How can a small helical protein grip a surface where nonpolar side chains lie among charged ones? That is the problem posed by this site on a peptidoglycan binding-like domain-containing protein. Its helices mix leucine, valine and tyrosine with glutamate and arginine, and a neighbouring loop exposes glycine backbone. Covering nonpolar atoms is generally favorable, while taking water away from polar ones has a cost.

Target sequence, possibly one domain of the protein: METPLPLTPAPEDPSPRAPGRPDPSQPGTPDPRLPEIPGTGVLRQGDSGHGVYELQVRLLQIPDIYSGGPIDGRYDTRLRAAVTLFQEQYGIRGDESGVYGDNTRFALMLRTK

Starting minibinder, 94 residues: MSPEELERTKRELEEIFRELEEYEPELQRMAREARGRPKRRQLLINLIAFARFLRREYREVDGSDGEMIYPLYSLAKILHDFVADLIREHRAAQ

Predicted complex (target, then binder):
């Protein structure tokens, strides 16, 4: 009666904590999974994709709003602060502070290429 | 999107990438000149990186898929027009 193969004492799985999680050590790197269709809806912190890329490139065109900000398709706290600042500096009403709604989008598109 | 519109969009997109590639050495020089302005320098670095990212994405797209081409064209056009303005302003200030 011999034990089969000895069980290797498996260390707790040292695998990455979550597959597909963005690498936070490289801020500013574009998200490699470009989304299909830009939303016509509201963009807010936590969102990602084509609409966020466009927002970032347009905000970089406005002086002193998103200076040096990454074009990574991620609506993070820095982008939220930039949207808030844009809304305040240009007196935009009708959208929640820090949220890229239709009023903010219209105002930004009027001022950018 | 009609097949004619798709083909025209692809030609315009390829022309945009060609122009962005031609601008890249000047953008790199502008970034080196902006050593005392870290946000300006970072802007220029990010624009170069994004242009390269979009070109790479285009090379991986099925050229017959208009739903994949138009989002790339939309971003590339906005990026190109911004970069072209930066280049023109920089040249005028030289």
């Amino acid at each position: 009666m011999e034990t089969p193969l000895p069980l290797t004492p498996a260390p707790e799985d040292p695998s990455p904590r979550a597959p597909g999680r963005p690498d936070p050590s490289q801020p500013g790197t574009p998200d490699p999974r470009l989304p299909e269709i830009p939303g016509t809806g509201v963009l807010r912190q936590g969102d990602s994709g084509h609409g966020v890329y466009e927002l970032q490139v347009r905000l970089l065109q406005i002086p002193d709003i998103y200076s040096g900000g990454p074009i990574d398709g991620r609506y993070d706290t820095r982008l939220r602060a930039a949207v808030t600042l844009f809304q305040e500096q240009y007196g935009i009403r009708g959208d929640e502070s820090g949220v890229y709604g239709d009023n903010t989008r219209f105002a930004l598109m009027l001022r950018t290429k | 999107m009609s097949p004619e519109e798709l083909e025209r969009t692809k030609r315009e997109l390829e022309e945009i990438f060609r122009e962005l590639e031609e601008y890249e050495p000047e953008l790199q020089r502008m970034a080196r000149e902006a050593r005392g302005r870290p946000k300006r320098r970072q802007l220029l670095i990010n624009l170069i990186a994004f242009a390269r990212f979009l070109r790479r994405e285009y090379r991986e797209v099925d050229g017959s898929d208009g739903e994949m081409i138009y989002p790339l064209y939309s971003l590339a056009k906005i990026l190109h027009d911004f970069v072209a303005d930066l280049i023109r302003e920089h040249r005028a200030a030289q």

All structures and outcomes here are computed, so every statement about binding is a prediction from a modelled interface, not a measurement. Each variant is made from, and compared with, the best design so far, called the incumbent.

## Positions 57 and 90

Q: What happens on changing the binder's Glu57 to Gln in helix 2 and His90 to Tyr in helix 3?

A: The modelled interface improves, and both substitutions are carried forward. Glu57 only grazes target Pro32, while Gln57 and both residues at 90 lack a steady partner. Elsewhere, binder Glu67 no longer sits close to target Glu36. Reduced charge repulsion may contribute, but neither substitution can be credited alone.

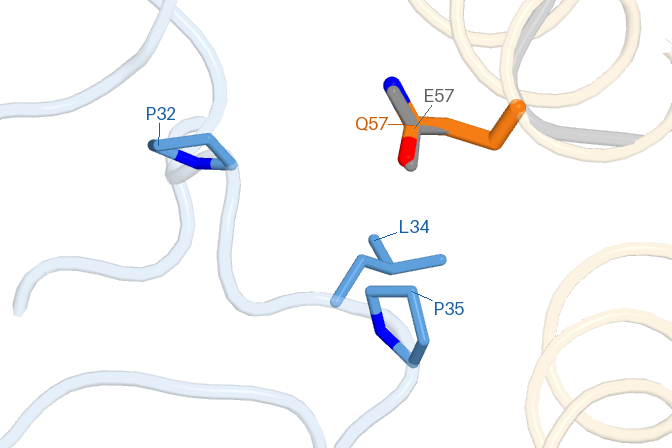
Glu57 to Gln near target Pro32, Leu34 and Pro35, with the old side chain gray, the new one orange and target residues blue. In every panel, a dashed line is a polar contact in that particular model; a bond that most other predictions lack is treated as absent in the text.

## Position 50

Q: What comes of changing binder Phe50 to Ser in helix 2?

A: The modelled interaction gets much weaker. Phe50 rests against target Tyr53, Val57 and Ile71, and with serine the binder has no reliable placement. A small polar side chain probably leaves this nonpolar patch uncovered.

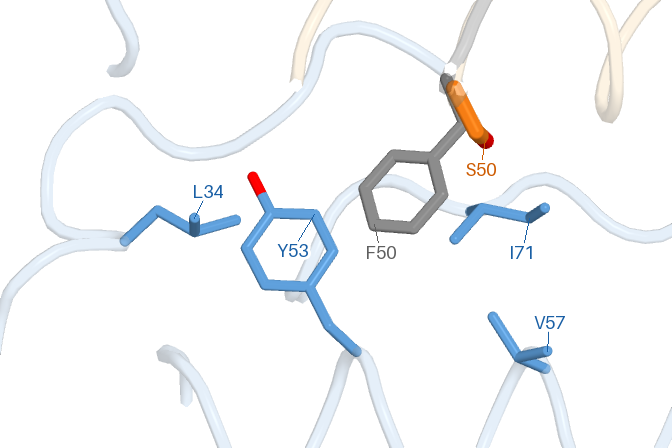
Phe50 to Ser, overlaid on the incumbent's pose, with target Tyr53, Val57 and Ile71.

## Position 75

Q: How does the binder fare with Leu75 to Asn in helix 3?

A: This is expected to hurt badly. Leu75 nestles among target His50, Tyr53 and Glu54, whereas the variant yields no convincing complex. Asparagine is similar in size, so the cost of burying its amide is a likely cause.

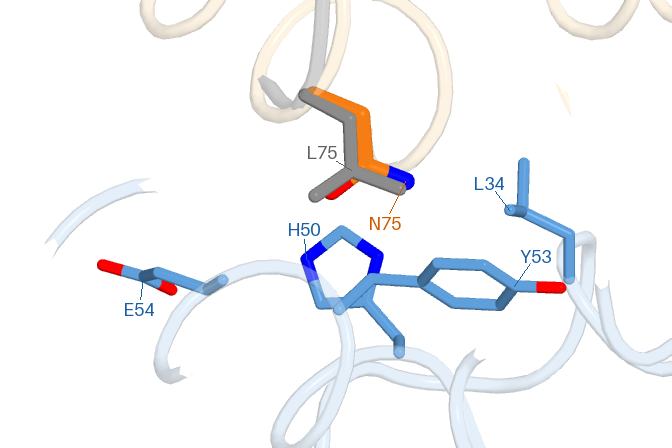
Leu75 to Asn, overlaid on the incumbent's pose, with target His50, Tyr53 and Glu54.

## Position 67

Q: What does binder Glu67 to Phe, in helix 3, do?

A: The modelled interface is about as good as before, and the incumbent stays. Neither side chain steadily touches the target. The binder shifts, its Pro71 gaining a backbone hydrogen bond to target His50 as its Asn46 loses one to target Gly68, changes that may offset each other.

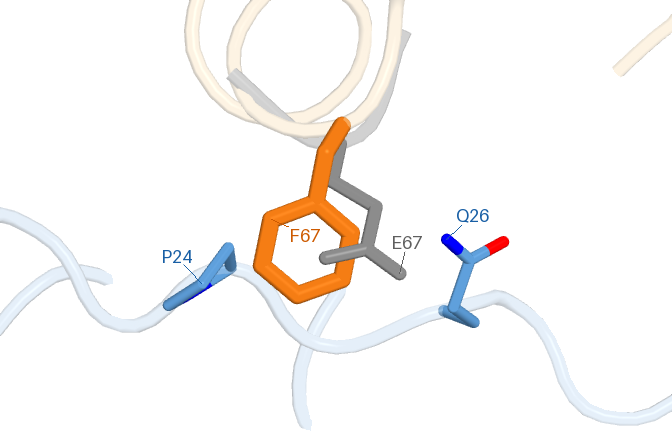
Glu67 to Phe, with the old binder overlaid on the new pose, beside target Pro24 and Gln26.

## Position 68

Q: And next door, binder Met68 to Leu?

A: The modelled interaction gets stronger, and Leu68 joins the incumbent. Met68 leans on target Pro35, while leucine has no lasting contact and the binder repositions. These contacts do not explain the gain.

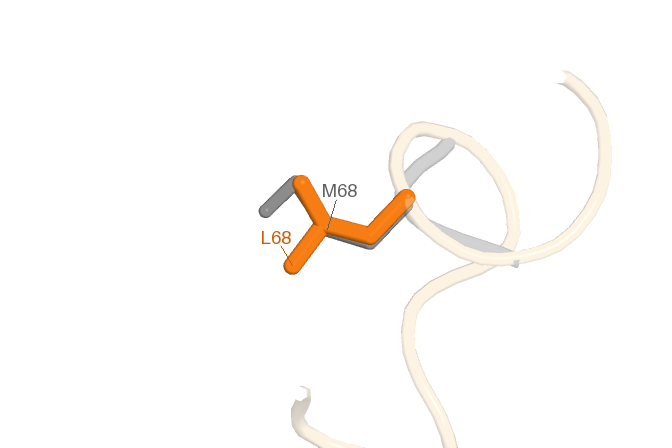
Met68 to Leu, with the old binder overlaid on the new pose and no target residue near enough to draw.

## Positions 39 and 82

Q: What if binder Lys39 to Asp, in helix 2, accompanies Phe82 to Leu, in helix 3?

A: The modelled interface deteriorates sharply. The pose moves, though position 39 still meets target Ser67. Phe82 covers target Leu60 and Gln61, but leucine reaches only Gln61. The lost nonpolar contact may matter, as may the charge reversal at 39.

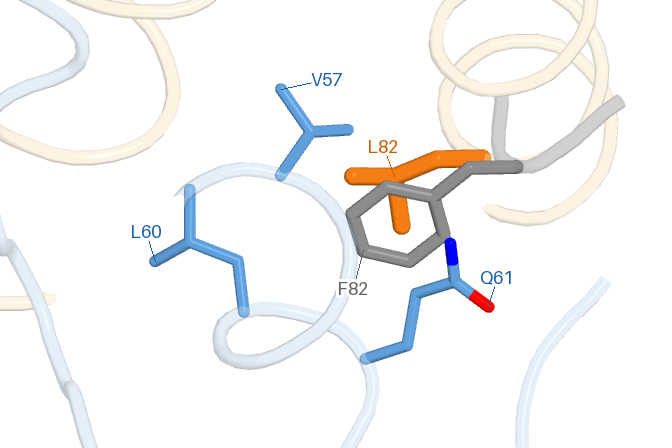
Phe82 to Leu with target Val57, Leu60 and Gln61.

## Position 78

Q: What is the effect of binder Ile78 to Glu in helix 3?

A: It is expected to hurt greatly. Ile78 lies against target Glu54, Val57 and Arg58, and the variant cannot be placed with confidence. Glutamate might in principle pair with Arg58, but burying a negative charge beside Val57 and Glu54 probably costs more.

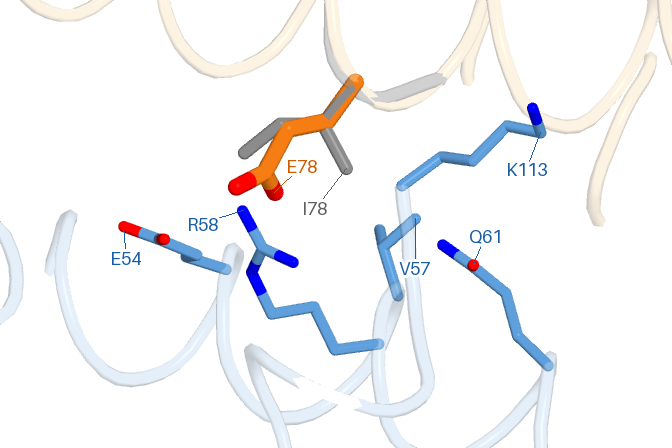
Ile78 to Glu, overlaid on the incumbent's pose, with target Glu54, Val57 and Arg58.

## Position 42

Q: How does binder Gln42 to Tyr, in helix 2, turn out?

A: The modelled interaction becomes far weaker. Gln42 sits against Gly68 in the target's loop, and with tyrosine no dependable arrangement emerges. A rigid ring may fit there less readily than a flexible chain.

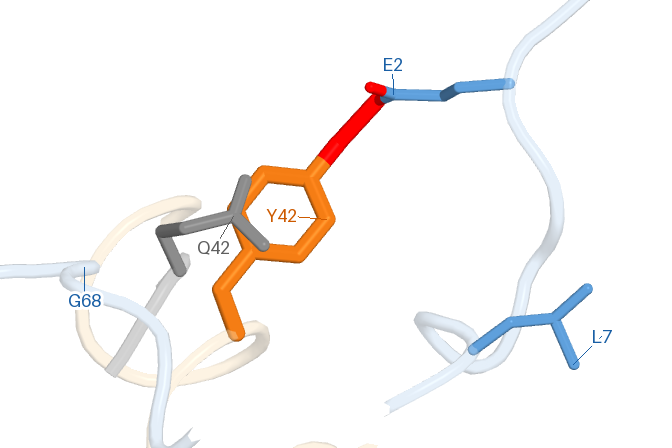
Gln42 to Tyr with target Glu2, Leu7 and Gly68.

## Position 46

Q: One helical turn along, what about binder Asn46 to Met?

A: The modelled interface deteriorates severely. Asn46 hydrogen-bonds to the backbone of target Gly69, and the variant's placement is uncertain. Methionine is longer and lacks the amide, which suggests that the loop favors a short polar partner here.

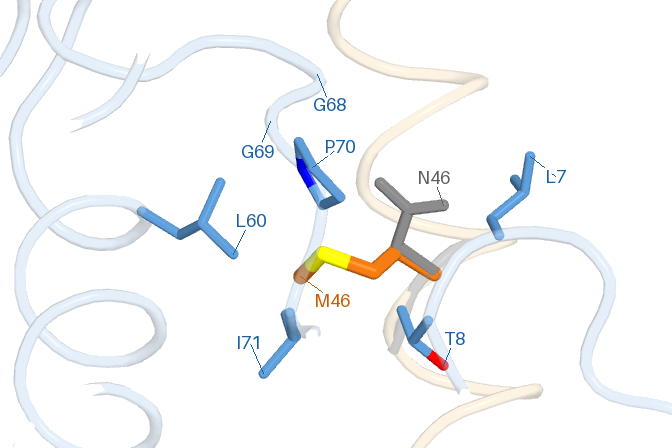
Asn46 to Met, overlaid on the incumbent's pose, with target Gly68, Gly69, Pro70 and Ile71.

## A ring at position 75

Q: What follows from binder Leu75 to Phe?

A: A much weaker modelled interaction. Leucine's fit against target His50, Tyr53 and Glu54 gives way to an unreliable pose. Phenylalanine is also nonpolar, so size and shape appear to matter too.

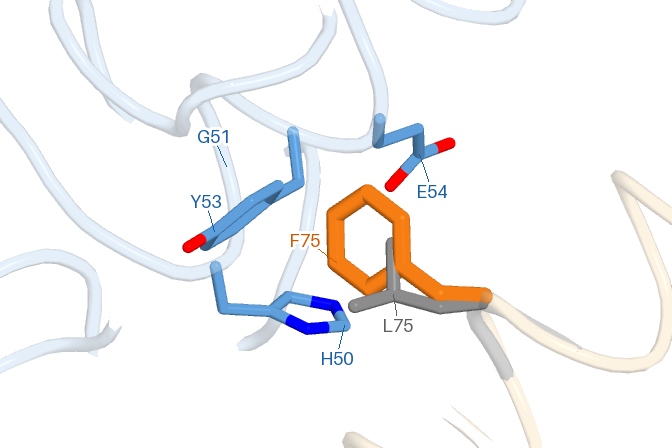
Leu75 to Phe, overlaid on the incumbent's pose, with target His50, Tyr53 and Glu54.

## Positions 79 and 82

Q: How do Leu79 to Lys and Phe82 to Tyr fare together in the binder's helix 3?

A: The pair is expected to hurt considerably. In the incumbent, Leu79 brushes target Val57 and Phe82 meets target Leu60 and Gln61. The variant has no trustworthy pose. Both substitutions bring polar groups toward nonpolar surface, and either could be responsible.

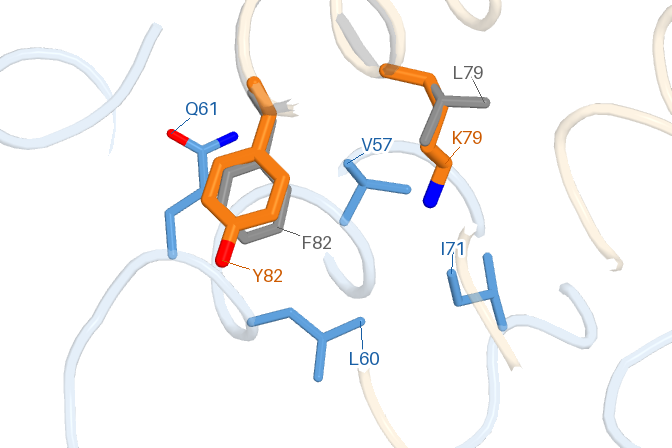
Leu79 to Lys and Phe82 to Tyr, overlaid on the incumbent's pose, with target Val57, Leu60 and Gln61.

## Positions 42 and 43

Q: What of Gln42 to Leu with Leu43 to Trp, in the binder's helix 2?

A: The modelled interface deteriorates greatly. Gln42 and Leu43 contact target Gly68 and Leu60 respectively, and their replacements leave the complex poorly defined. Tryptophan may be too bulky, or position 42 may need a polar tip; the effects cannot be separated.

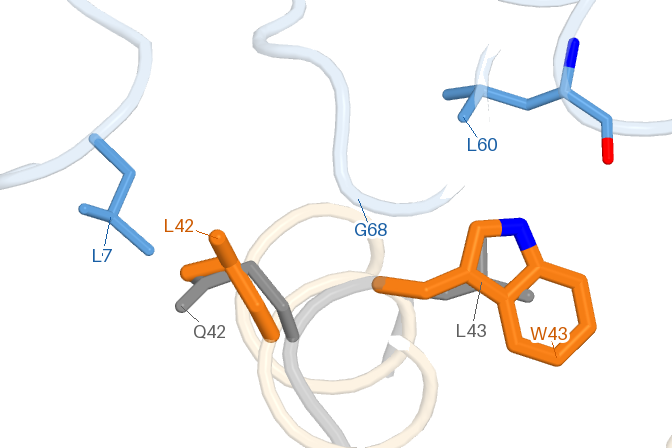
Gln42 to Leu and Leu43 to Trp, overlaid on the incumbent's pose, with target Leu7, Leu60 and Gly68.

## Positions 59 and 75

Q: What results from binder Arg59 to Asn, in helix 2, plus Leu75 to Ile?

A: The modelled interaction gets far weaker. Arg59 has no regular target partner, while Leu75 touches target His50, Tyr53 and Glu54. No credible pose is found for the variant. Isoleucine's branching nearer the backbone is a plausible cause, though the substitution at 59 cannot be excluded.

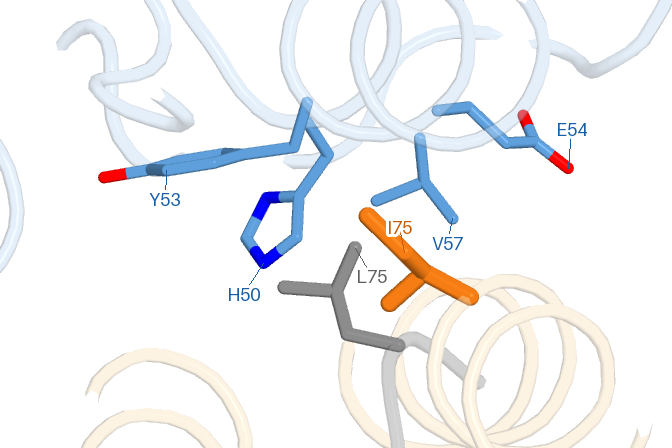
Leu75 to Ile with target His50, Tyr53, Glu54 and Val57.

## Position 82

Q: What does binder Phe82 to Tyr do by itself?

A: It is expected to hurt a great deal. Phenylalanine lies on target Leu60 and Gln61, and one added hydroxyl is enough to put the binder's placement in doubt. That group may lack room or a hydrogen-bond partner.

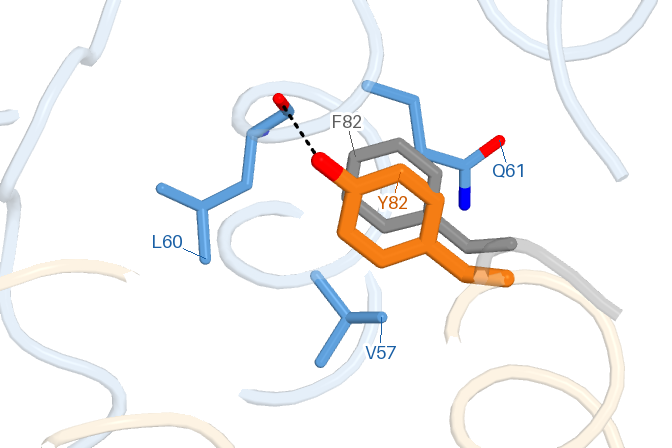
Phe82 to Tyr with target Val57, Leu60 and Gln61.

## Position 74

Q: How does the binder respond to Ser74 to Ala in helix 3?

A: Its modelled interface deteriorates markedly. Both residues only skim target His50, and the binder shifts so that its Pro71 gains a backbone hydrogen bond to that histidine. The contacts do not account for so large a loss.

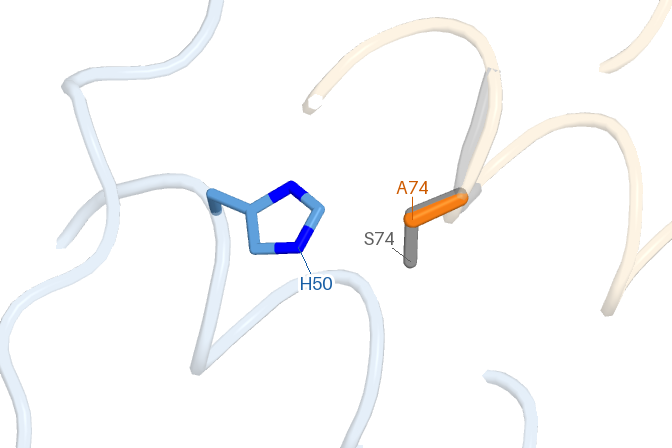
Ser74 to Ala, with the old binder overlaid on the new pose, beside target His50.

## Position 47

Q: What happens with binder Leu47 to Ile in helix 2?

A: The modelled interaction weakens greatly. Leu47 makes only glancing contact with target Ile71, yet the variant has no clear placement. That contact explains little; altered branching might disturb the binder's own packing.

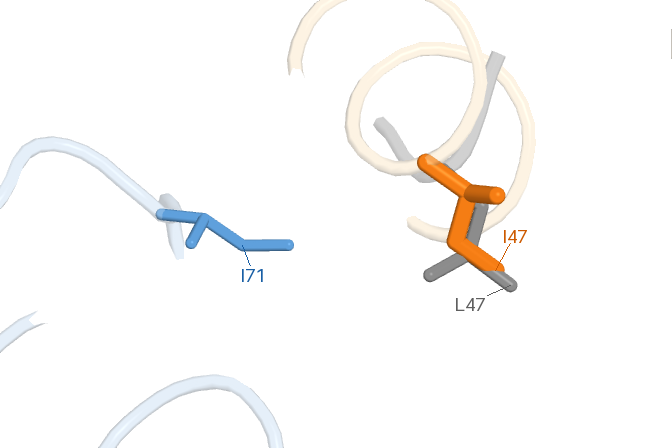
Leu47 to Ile with target Ile71.

## A charge at position 75

Q: What comes of binder Leu75 to Arg?

A: This substitution is expected to hurt severely. Target Glu54 offers a possible salt bridge, but no reliable complex results. The space leucine fills beside target His50 and Tyr53 seems ill suited to a long charged chain.

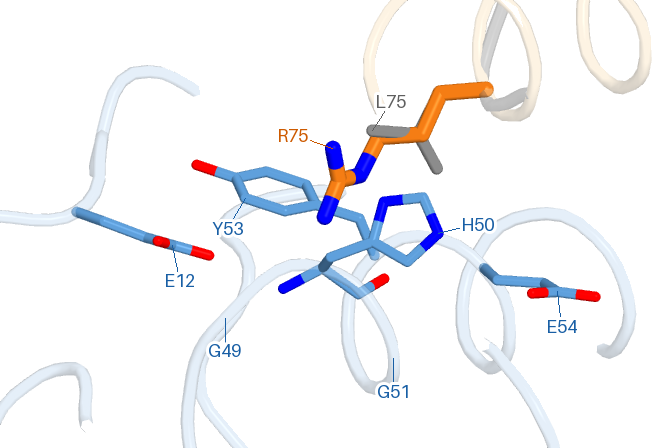
Leu75 to Arg, overlaid on the incumbent's pose, with target His50, Tyr53 and Glu54.

## A charge at position 42

Q: What comes of binder Gln42 to Arg?

A: It is expected to help, and the variant becomes the incumbent. Arginine keeps glutamine's contact with target Gly68 as the pose adjusts. It also approaches target Arg78, normally an unfavorable pairing, so the contacts leave the gain unexplained. A flexible chain with a polar tip may suit this position.

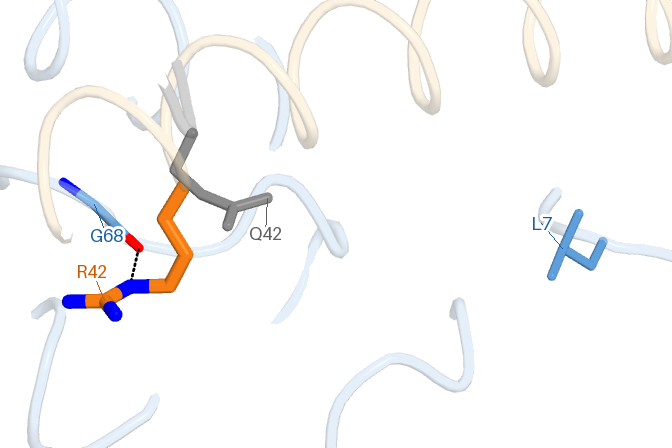
Gln42 to Arg with target Leu7 and Gly68.

## The resulting design

The best design overall carries Gln42 to Arg, Glu57 to Gln, Met68 to Leu and His90 to Tyr. Its interface is predicted with confidence, and its modelled interaction is far stronger than that of the starting design.

Final sequence: MSPEELERTKRELEEIFRELEEYEPELQRMAREARGRPKRRRLLINLIAFARFLRRQYREVDGSDGELIYPLYSLAKILHDFVADLIREYRAAQ

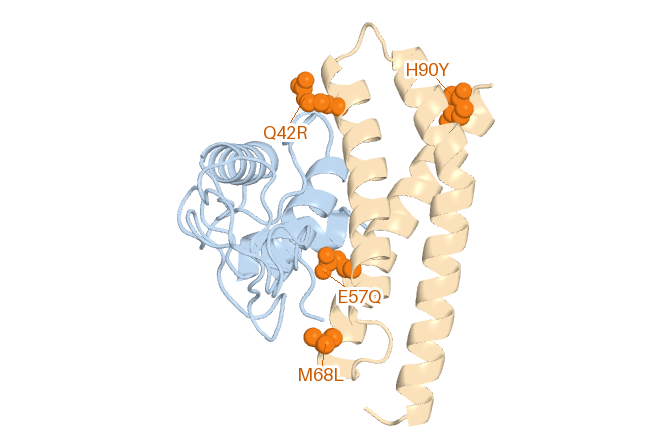
The final complex, with the target pale blue, the binder pale orange and side chains that differ from the start as orange spheres.

## What this target wants

The predictions favor a closely fitted nonpolar centre. Binder Phe50 covers target Tyr53, Val57 and Ile71; binder Leu75 meets target His50, Tyr53 and Glu54; binder Ile78 spans target Glu54, Val57 and Arg58; and binder Phe82 and Leu43 share target Leu60. Around these, they favor a short amide at binder position 46 for the target's Gly69 backbone, and arginine at 42. Binder Asp85 also forms a salt bridge with target Lys113, though no variant tests it.

The predictions disfavor added polarity or charge at binder positions 50, 75, 78 and 82, aromatic rings at 42 and 75, and methionine at 46. They also favor keeping Leu47 and Ser74, light as their contacts are. The predicted gains come from the rim of the interface and beyond, with the central side chains left as they are.